The binder in this story covers a patch on the phosphocarrier protein HPr from an unclassified Candidatus Omnitrophota bacterium. The patch spans two helices and their neighboring loops, where leucines and a methionine lie among charged and polar side chains. Facing it is a helical minibinder of 81 residues. Every complex described here is a computer model, and every binding outcome is a prediction drawn from those models, not a measurement.

Target sequence: MDSSTLVGMVVEHAETTQAKRSITVPCRLGMHLRVAALVVTMARNFQSDIQLCSNRLCVSAKSMLGMLELAAVRGKRLSLVARGADADRAVQVIADLFESKDVLCKGELTDEEVVDGHA

Starting binder: NPEEERRIREIYELAEELLEALDNWENPAEIERLFDRFIDRALEVDNPRVERMRDRLHRHASRVLRRRRAQEEEEEEEEEQ

Predicted structure:
Amino acid sequence: MDSSTLVGMVVEHAETTQAKRSITVPCRLGMHLRVAALVVTMARNFQSDIQLCSNRLCVSAKSMLGMLELAAVRGKRLSLVARGADADRAVQVIADLFESKDVLCKGELTDEEVVDGHA
Amino acid sequence: NPEEERRIREIYELAEELLEALDNWENPAEIERLFDRFIDRALEVDNPRVERMRDRLHRHASRVLRRRRAQEEEEEEEEEQ
């Protein structure tokens, strides 16, 4: 196999997009295992490298061990950072997931929805 | 529903493997693979027993990870100090 004939392996530098957004953990029980799993499953749909950072700790949003290591509680602000060709879309989709309490925090919403007691 | 009971039993068996792998902590890549299988089987299952198992896994994994991080920080301080 001749390396000089690997014309199909000519890799042009694609522009690497970086996107960043602050998100807040909305669930009363924090980054529970189901919450982490939803984020990981969503993040794996993207080619970009995706991280969630809390102060000095940054973990891959595609790793269950990383997500659980964050130990993020309700109200914790995290920096969501993505790098890659689909970074803008990845950040948008994952940030929207964190804003969708009904989806992300299923099972916890009953108490909050009862607060407005008009019948 | 016999099919749902079988599905839940398989989820519990996989969770037991995952709990054991966390305790033995020899191969993080294998633990990630077990998590992937657990998620694939359990994420969409709306059942109180599965919820309790997810909570148990979460607490156990958090404790193991916190202990390992503390050990790593202690070792770094000894090398720098």

Each mutant is made from the running best, initially the starting binder, and compared with it. All changes are in the binder. Both chains happen to have a Leu65, so keep an eye on which is which.

Q: What does L65A/R66H do to the binder's third helix?

A: It is predicted to diminish binding sharply. Binder Leu65 rests against target Leu68 and Glu69, whereas alanine reaches only Glu69. Position 66 makes no lasting target contact as arginine or histidine. The lost leucine pairing is the likelier cause, although the two changes come together.

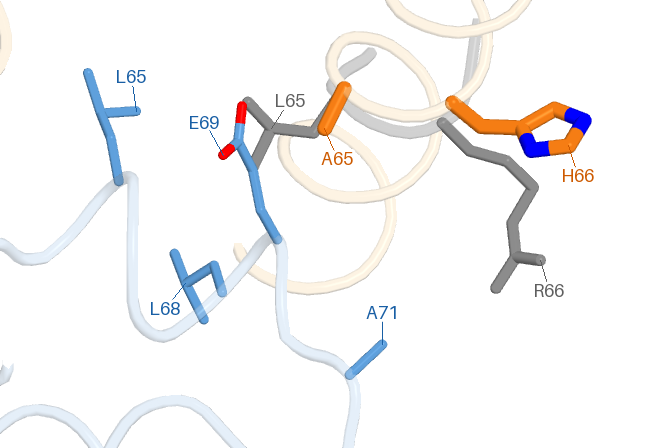
L65A/R66H near target Leu65, Leu68 and Glu69, with old side chains in gray, new ones in orange and target residues in blue. In every panel, a dashed line is a polar contact in that particular model; the discussion ignores those that don't recur across predictions.

Q: How about a larger side chain there, with L65Y?

A: This mutant comes out far behind in the prediction. The tyrosine hydrogen-bonds to target Glu69, and binder Phe35 picks up target Leu65, but position 65 again loses target Leu68. A new polar bond is apparently poor compensation for that nonpolar fit.

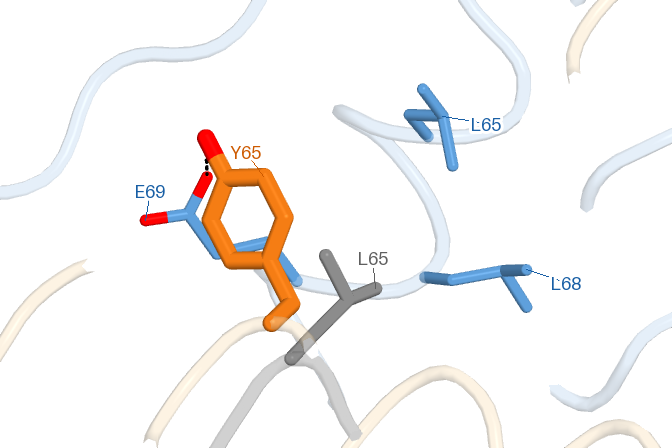
L65Y beside target Leu65, Leu68 and Glu69.

Q: What happens with E32R/L65V?

A: Predicted binding falls steeply. Glu32, in the binder's second helix, hydrogen-bonds to target Ser63 and to the backbone of target Met64 and Leu65. Arginine holds none of these contacts. Meanwhile, valine at binder position 65 keeps target Glu69 but loses Leu68, so either change could be responsible.

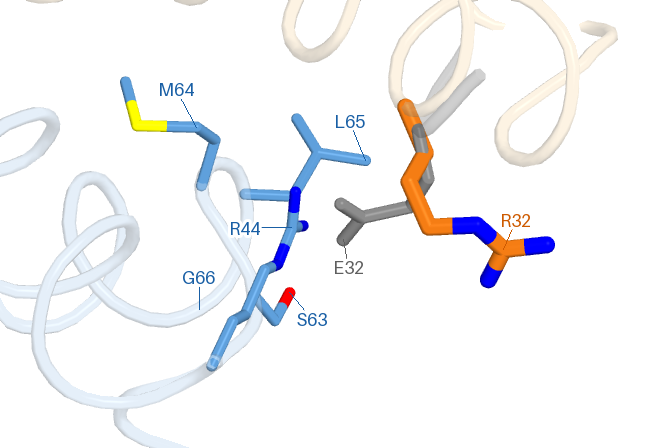
E32R near target Ser63, Met64 and Leu65.

Q: And F38E/L43F, both in the second helix?

A: The pair is predicted to diminish binding by a wide margin. Binder Phe38 covers target Leu33, which the glutamate leaves alone. Phenylalanine at 43 keeps the leucine's contacts with target Arg34, Ala37 and Leu38, and new contacts appear nearby, including one between binder Ile39 and target Val40. Replacing an oily ring with a charge may be the main cost, but the bulkier residue at 43 could also contribute.

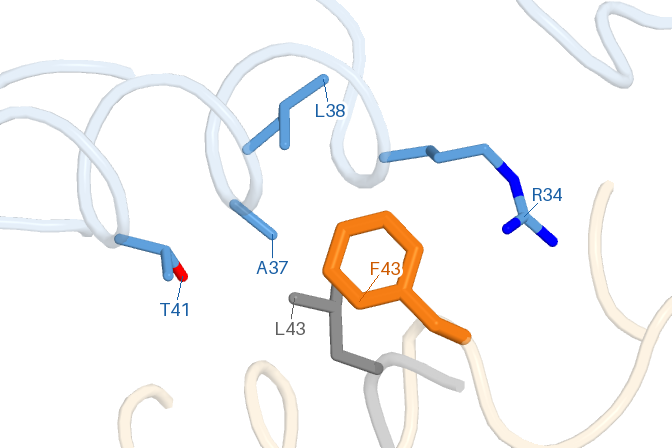
L43F beside target Arg34, Ala37, Leu38 and Thr41.

Q: What comes of A61F?

A: It comes out behind in the prediction. Ala61, in the binder's third helix, only grazes target Leu68, while phenylalanine meets target Leu65, Leu68 and Glu69. Binder Asp55 also reaches target Leu109. However, binder Leu65 loses target Leu68, and binder Glu32 no longer nestles against target Leu65. The ring seems to crowd out existing contacts as it makes its own.

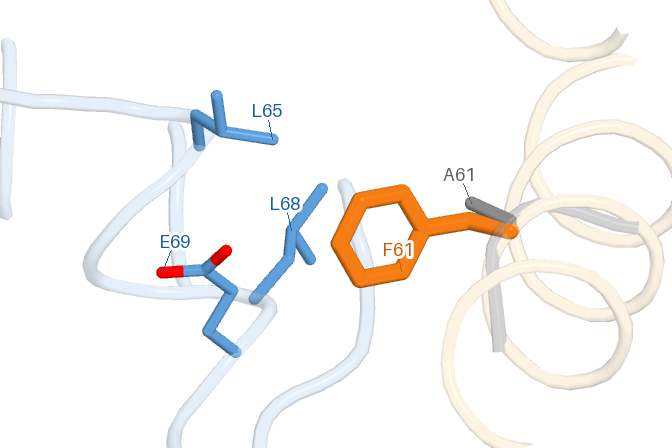
A61F near target Leu65, Leu68 and Glu69, with the old binder laid onto the new pose.

Q: How does D36Q/H58L fare?

A: It lands far behind in the prediction. Binder Asp36 forms a salt bridge with target Arg44, which glutamine replaces with a neutral hydrogen bond. Leucine at 58 touches target His32 and Leu33, just as the histidine does. The missing charge is a plausible explanation, though histidine's flat, polar ring may matter too.

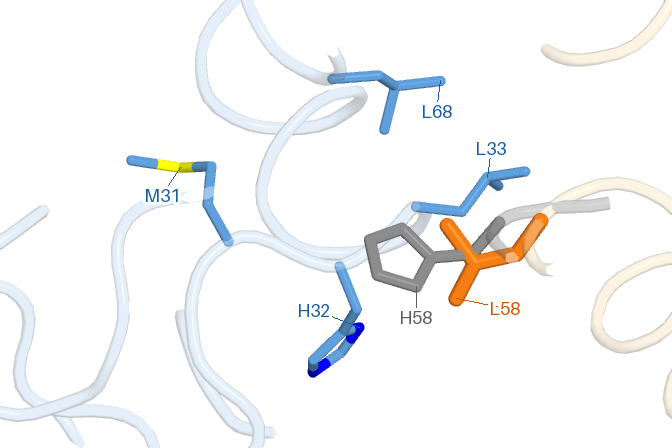
H58L beside target Met31, His32 and Leu33.

Q: What about a pair of aromatics, I31Y/I39W?

A: They are predicted to diminish binding severely, and the model cannot place the binder reliably. In the running best, binder Ile31 lies against target Leu65, and binder Ile39 against target Ala37 and Met64. Large rings may not fit these spaces, but there are no trustworthy new contacts to check.

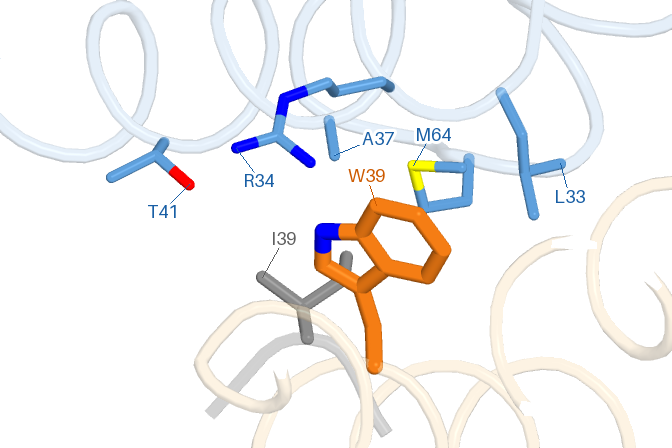
I39W near target Leu33, Ala37 and Met64.

Q: What if the tyrosine at 65 has company, as in R54E/L65Y?

A: The mutant comes out behind in the prediction, though by less than L65Y alone. Binder Tyr65 still misses target Leu68, and now hydrogen-bonds to the backbone of target Leu65. In the third helix, binder Arg54 puts a positive charge close to target Arg34, and glutamate turns that pairing into a salt bridge while keeping contact with target Leu33. Relieving the repulsion probably offsets part of the tyrosine's cost.

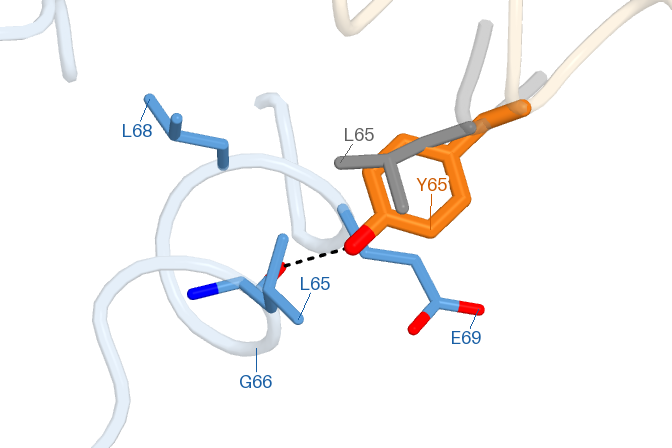
L65Y among target Leu65, Gly66, Leu68 and Glu69.

Q: Where does N27S/D36E land?

A: It comes out ahead in the prediction and becomes the running best, so both changes carry forward. Binder position 27 is in a loop and makes no steady contact with the target as either residue. Glu36 keeps the salt bridge to target Arg44. Its extra length might give a more comfortable geometry, but these contacts do not explain the gain or say which change earns it.

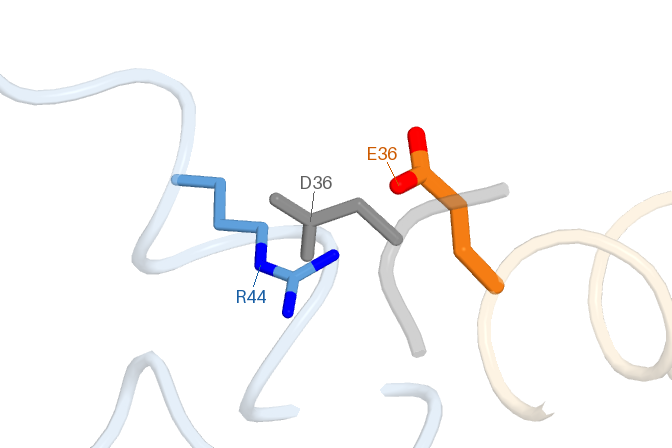
D36E beside target Arg44.

Q: What is the effect of E32D, which keeps the charge and shortens the side chain?

A: It is predicted to diminish binding. Aspartate preserves the hydrogen bonds to target Ser63 and the backbone of target Met64 and Leu65, but loses the snug contact with Met64. Farther away, binder Asp55 loses its hydrogen bond to target His32, and binder Arg69 lets go of target Glu69. The binder may have to shift for the shorter acid to reach.

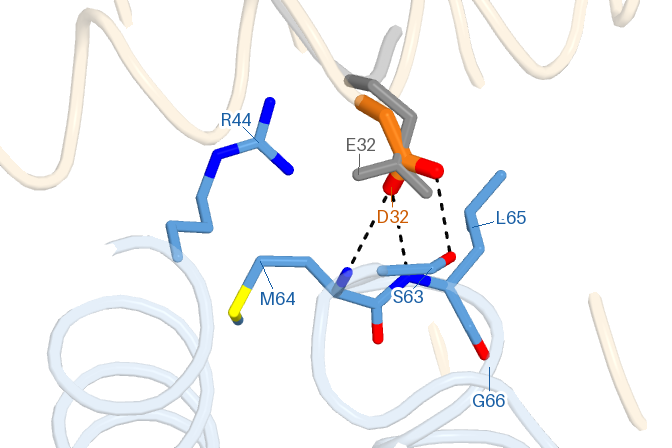
E32D near target Ser63, Met64 and Leu65.

Q: What does an added hydroxyl do in F35Y?

A: The mutant falls far behind in the prediction. Binder Phe35 sits against target Met64 and Leu68. Tyrosine keeps both and adds target Leu65, while the bond from binder Asp55 to target His32 disappears. The contacts alone hardly explain so large a drop, but burying a hydroxyl among nonpolar side chains could be costly.

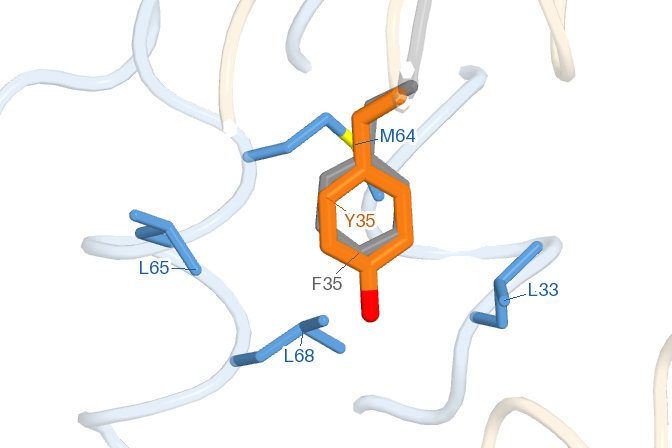
F35Y among target Leu33, Met64, Leu65 and Leu68.

Q: How does the binder respond to I39S/H58M?

A: Predicted binding drops heavily, and no dependable arrangement of the complex emerges. Serine is much smaller and more polar than the isoleucine that meets target Ala37 and Met64. Methionine removes the ring that lies against target His32 and Leu33. Either could unsettle the interface, and this mutant cannot separate them.

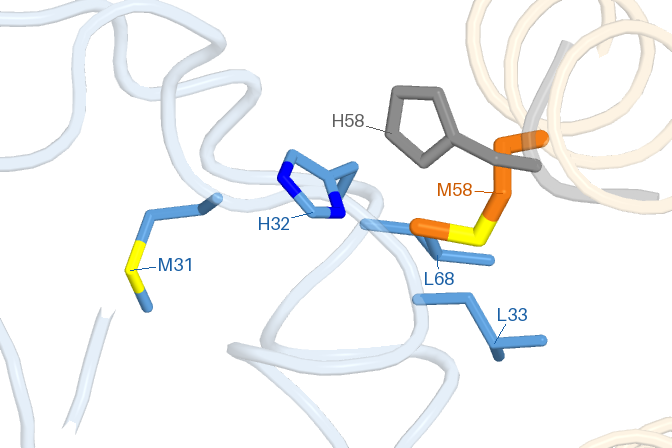
H58M near target Met31, His32 and Leu33.

Q: What about serine in place of a glutamate, E32S?

A: This is predicted to diminish binding greatly. Serine just brushes target Leu65, and the glutamate's hydrogen bonds around target Ser63 vanish. Binder Leu43 also loses target Ala37, and binder Asp55 its bond to target His32. Serine can make hydrogen bonds, but it seems too short to make these.

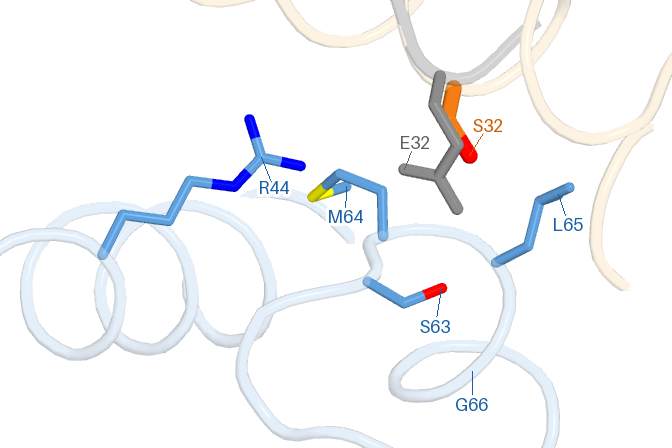
E32S near target Ser63, Met64 and Leu65.

Q: What follows from two nonpolar substitutions, E32I/R52L?

A: The mutant trails far behind in the prediction, with its position on the target left uncertain. Isoleucine's side chain cannot accept the hydrogen bonds that binder Glu32 does. Arg52, in the binder's third helix, has no regular target partner to lose, so suspicion falls mostly on position 32.

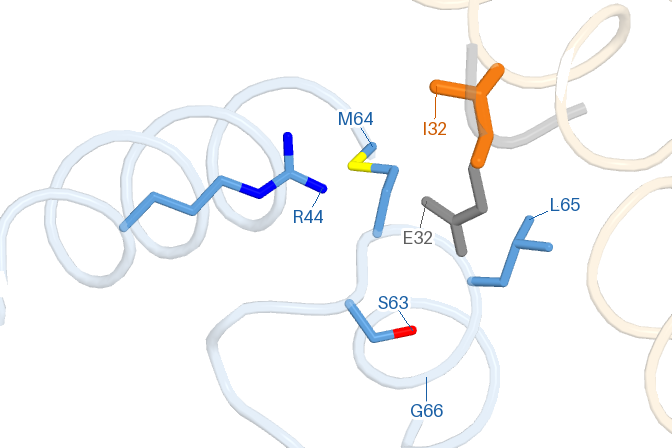
E32I near target Ser63, Met64 and Leu65.

Q: And P28K/R69Q?

A: Predicted binding is about the same, and the running best stays. Lysine at the start of the binder's second helix leans on target Leu65, which the proline scarcely reaches. Glutamine gives up binder Arg69's salt bridge and backbone hydrogen bond with target Glu69. Either these contacts matter little, or the gain and loss cancel.

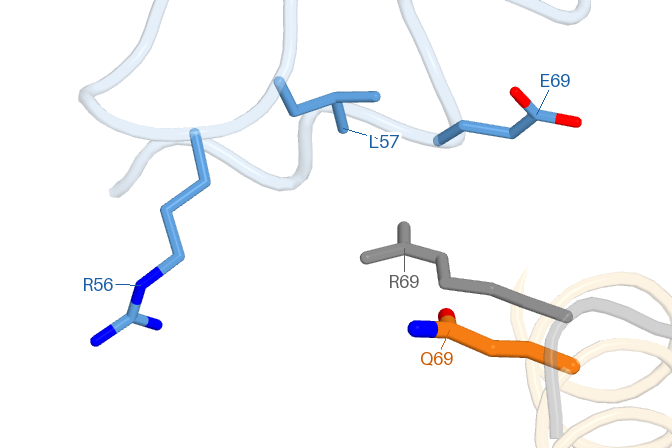
R69Q near target Arg56, Leu57 and Glu69.

Q: What does R52M do?

A: It comes out roughly level in the prediction and is not kept. Neither arginine nor methionine engages the target consistently. This tolerance supports the idea that position 32 drives the decline in E32I/R52L, although leucine at 52 is not tested alone.

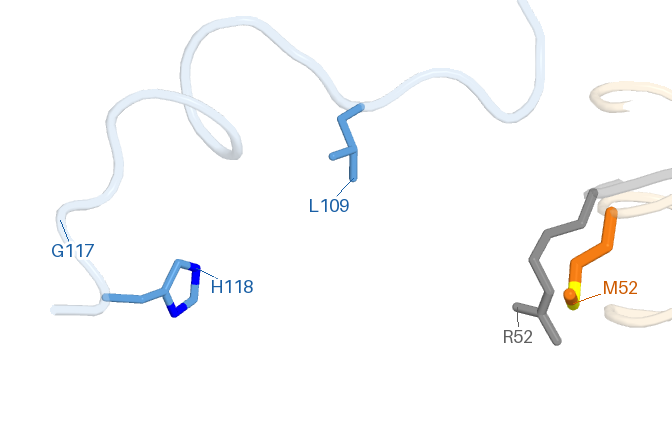
R52M with target Leu109, Gly117 and His118.

Q: How does E32Q, an amide in place of the acid, compare?

A: It is predicted to diminish binding steeply. Glutamine still touches target Met64 and hydrogen-bonds to its backbone, but loses target Ser63 and Leu65. The hydrogen bonds from binder Asp55 to target His32 and from binder Arg69 to target Glu69 go too. Target Met64 and Leu65 begin a helix, where exposed backbone NH groups suit a negative charge. A carboxylate accepts hydrogen bonds on both oxygens, which may explain why aspartate does less harm here than the better size-matched glutamine.

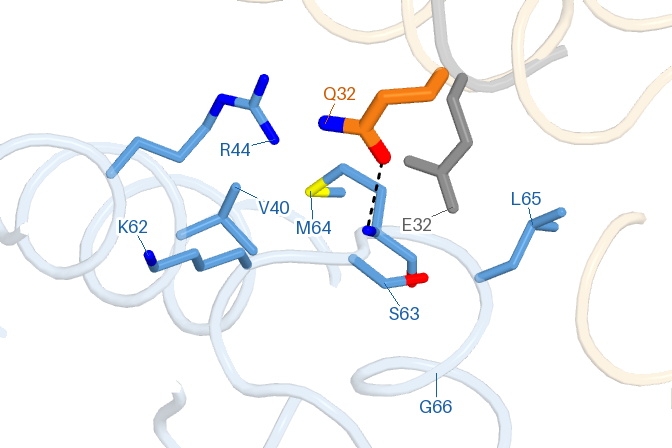
E32Q near target Ser63, Met64, Leu65 and Gly66.

Q: What happens when an arginine becomes a phenylalanine in R54F?

A: The change is predicted to boost binding, and this mutant becomes the running best. Just before the change, binder Arg54 touches only target Leu33, whereas phenylalanine lies against both Leu33 and Arg34. Binder Glu51 gains a salt bridge to target Arg34 and binder Phe35 reaches target Leu33, while binder Arg69 loses its backbone bond to target Glu69. The ring probably covers this surface better, and, like the earlier glutamate, it removes a positive charge from the neighborhood of target Arg34.

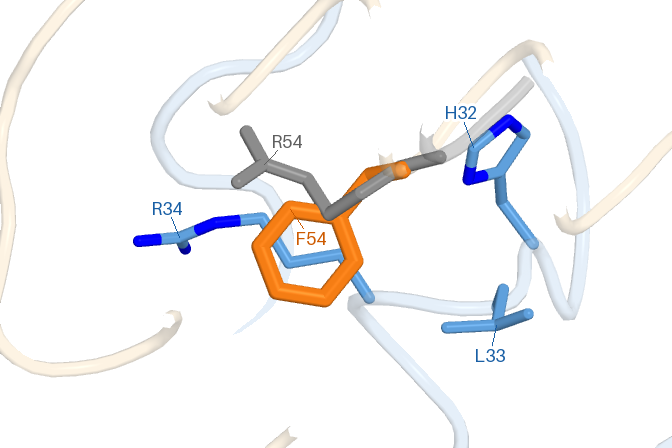
R54F beside target His32, Leu33 and Arg34.

Q: What about shortening two side chains with I31V/E51D?

A: The prediction shows little change, so neither is carried forward. Valine keeps binder Ile31's contact with target Leu65. Aspartate at 51 still touches target Gly107 but loses target Arg34. New salt bridges join binder Asp40 to target Arg44 and binder Asp46 to target Lys106, perhaps making up the difference.

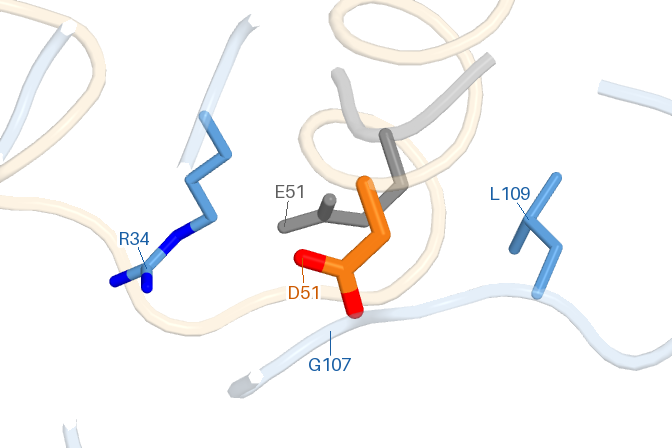
E51D near target Arg34, Gly107 and Leu109.

The best design overall is N27S/D36E/R54F, which comes out ahead of the starting binder in the prediction and has a confidently modeled interface.

Final binder: NPEEERRIREIYELAEELLEALDNWESPAEIERLFERFIDRALEVDNPRVERMFDRLHRHASRVLRRRRAQEEEEEEEEEQ

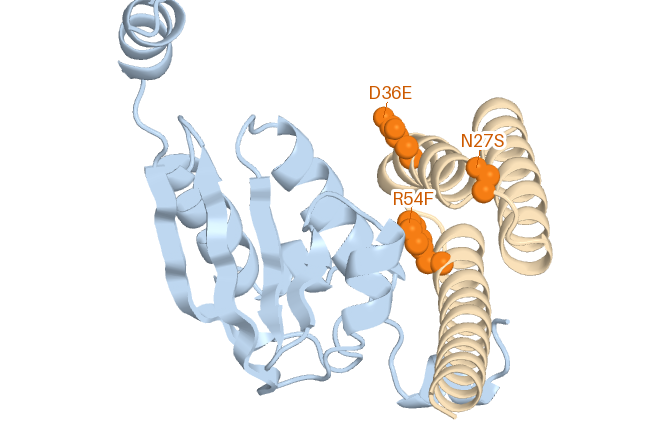
The whole final complex, with the target in pale blue, the binder in pale orange and the side chains that differ from the start as orange spheres.

So what does this target want from a binder? The predictions most clearly favor glutamate at binder position 32, bonding to target Ser63 and the backbone of target Met64 and Leu65. Aspartate is a weaker substitute, and every mutant without an acid there falls far behind. They also favor an acid at binder position 36, facing target Arg44, although the evidence for it comes only from paired changes.

Across the nonpolar surface, the predictions favor a close fit. That means phenylalanine without a hydroxyl at binder position 35, leucine at 65 to meet target Leu68, and phenylalanine at 54 against target Leu33 and Arg34. Binder Phe38, Ile39, Leu43 and His58 are sensible to retain, though none is tested alone. Binder Trp25 and Ile31 cover target Leu65, with valine apparently acceptable at 31, and there seems to be latitude at binder positions 28, 51, 52 and 69.

The predictions argue against a positive charge beside target Arg34, polar groups buried among the target's leucines, and large rings at binder positions 61 and 65. In these models, a new contact can easily be worth less than the one it displaces.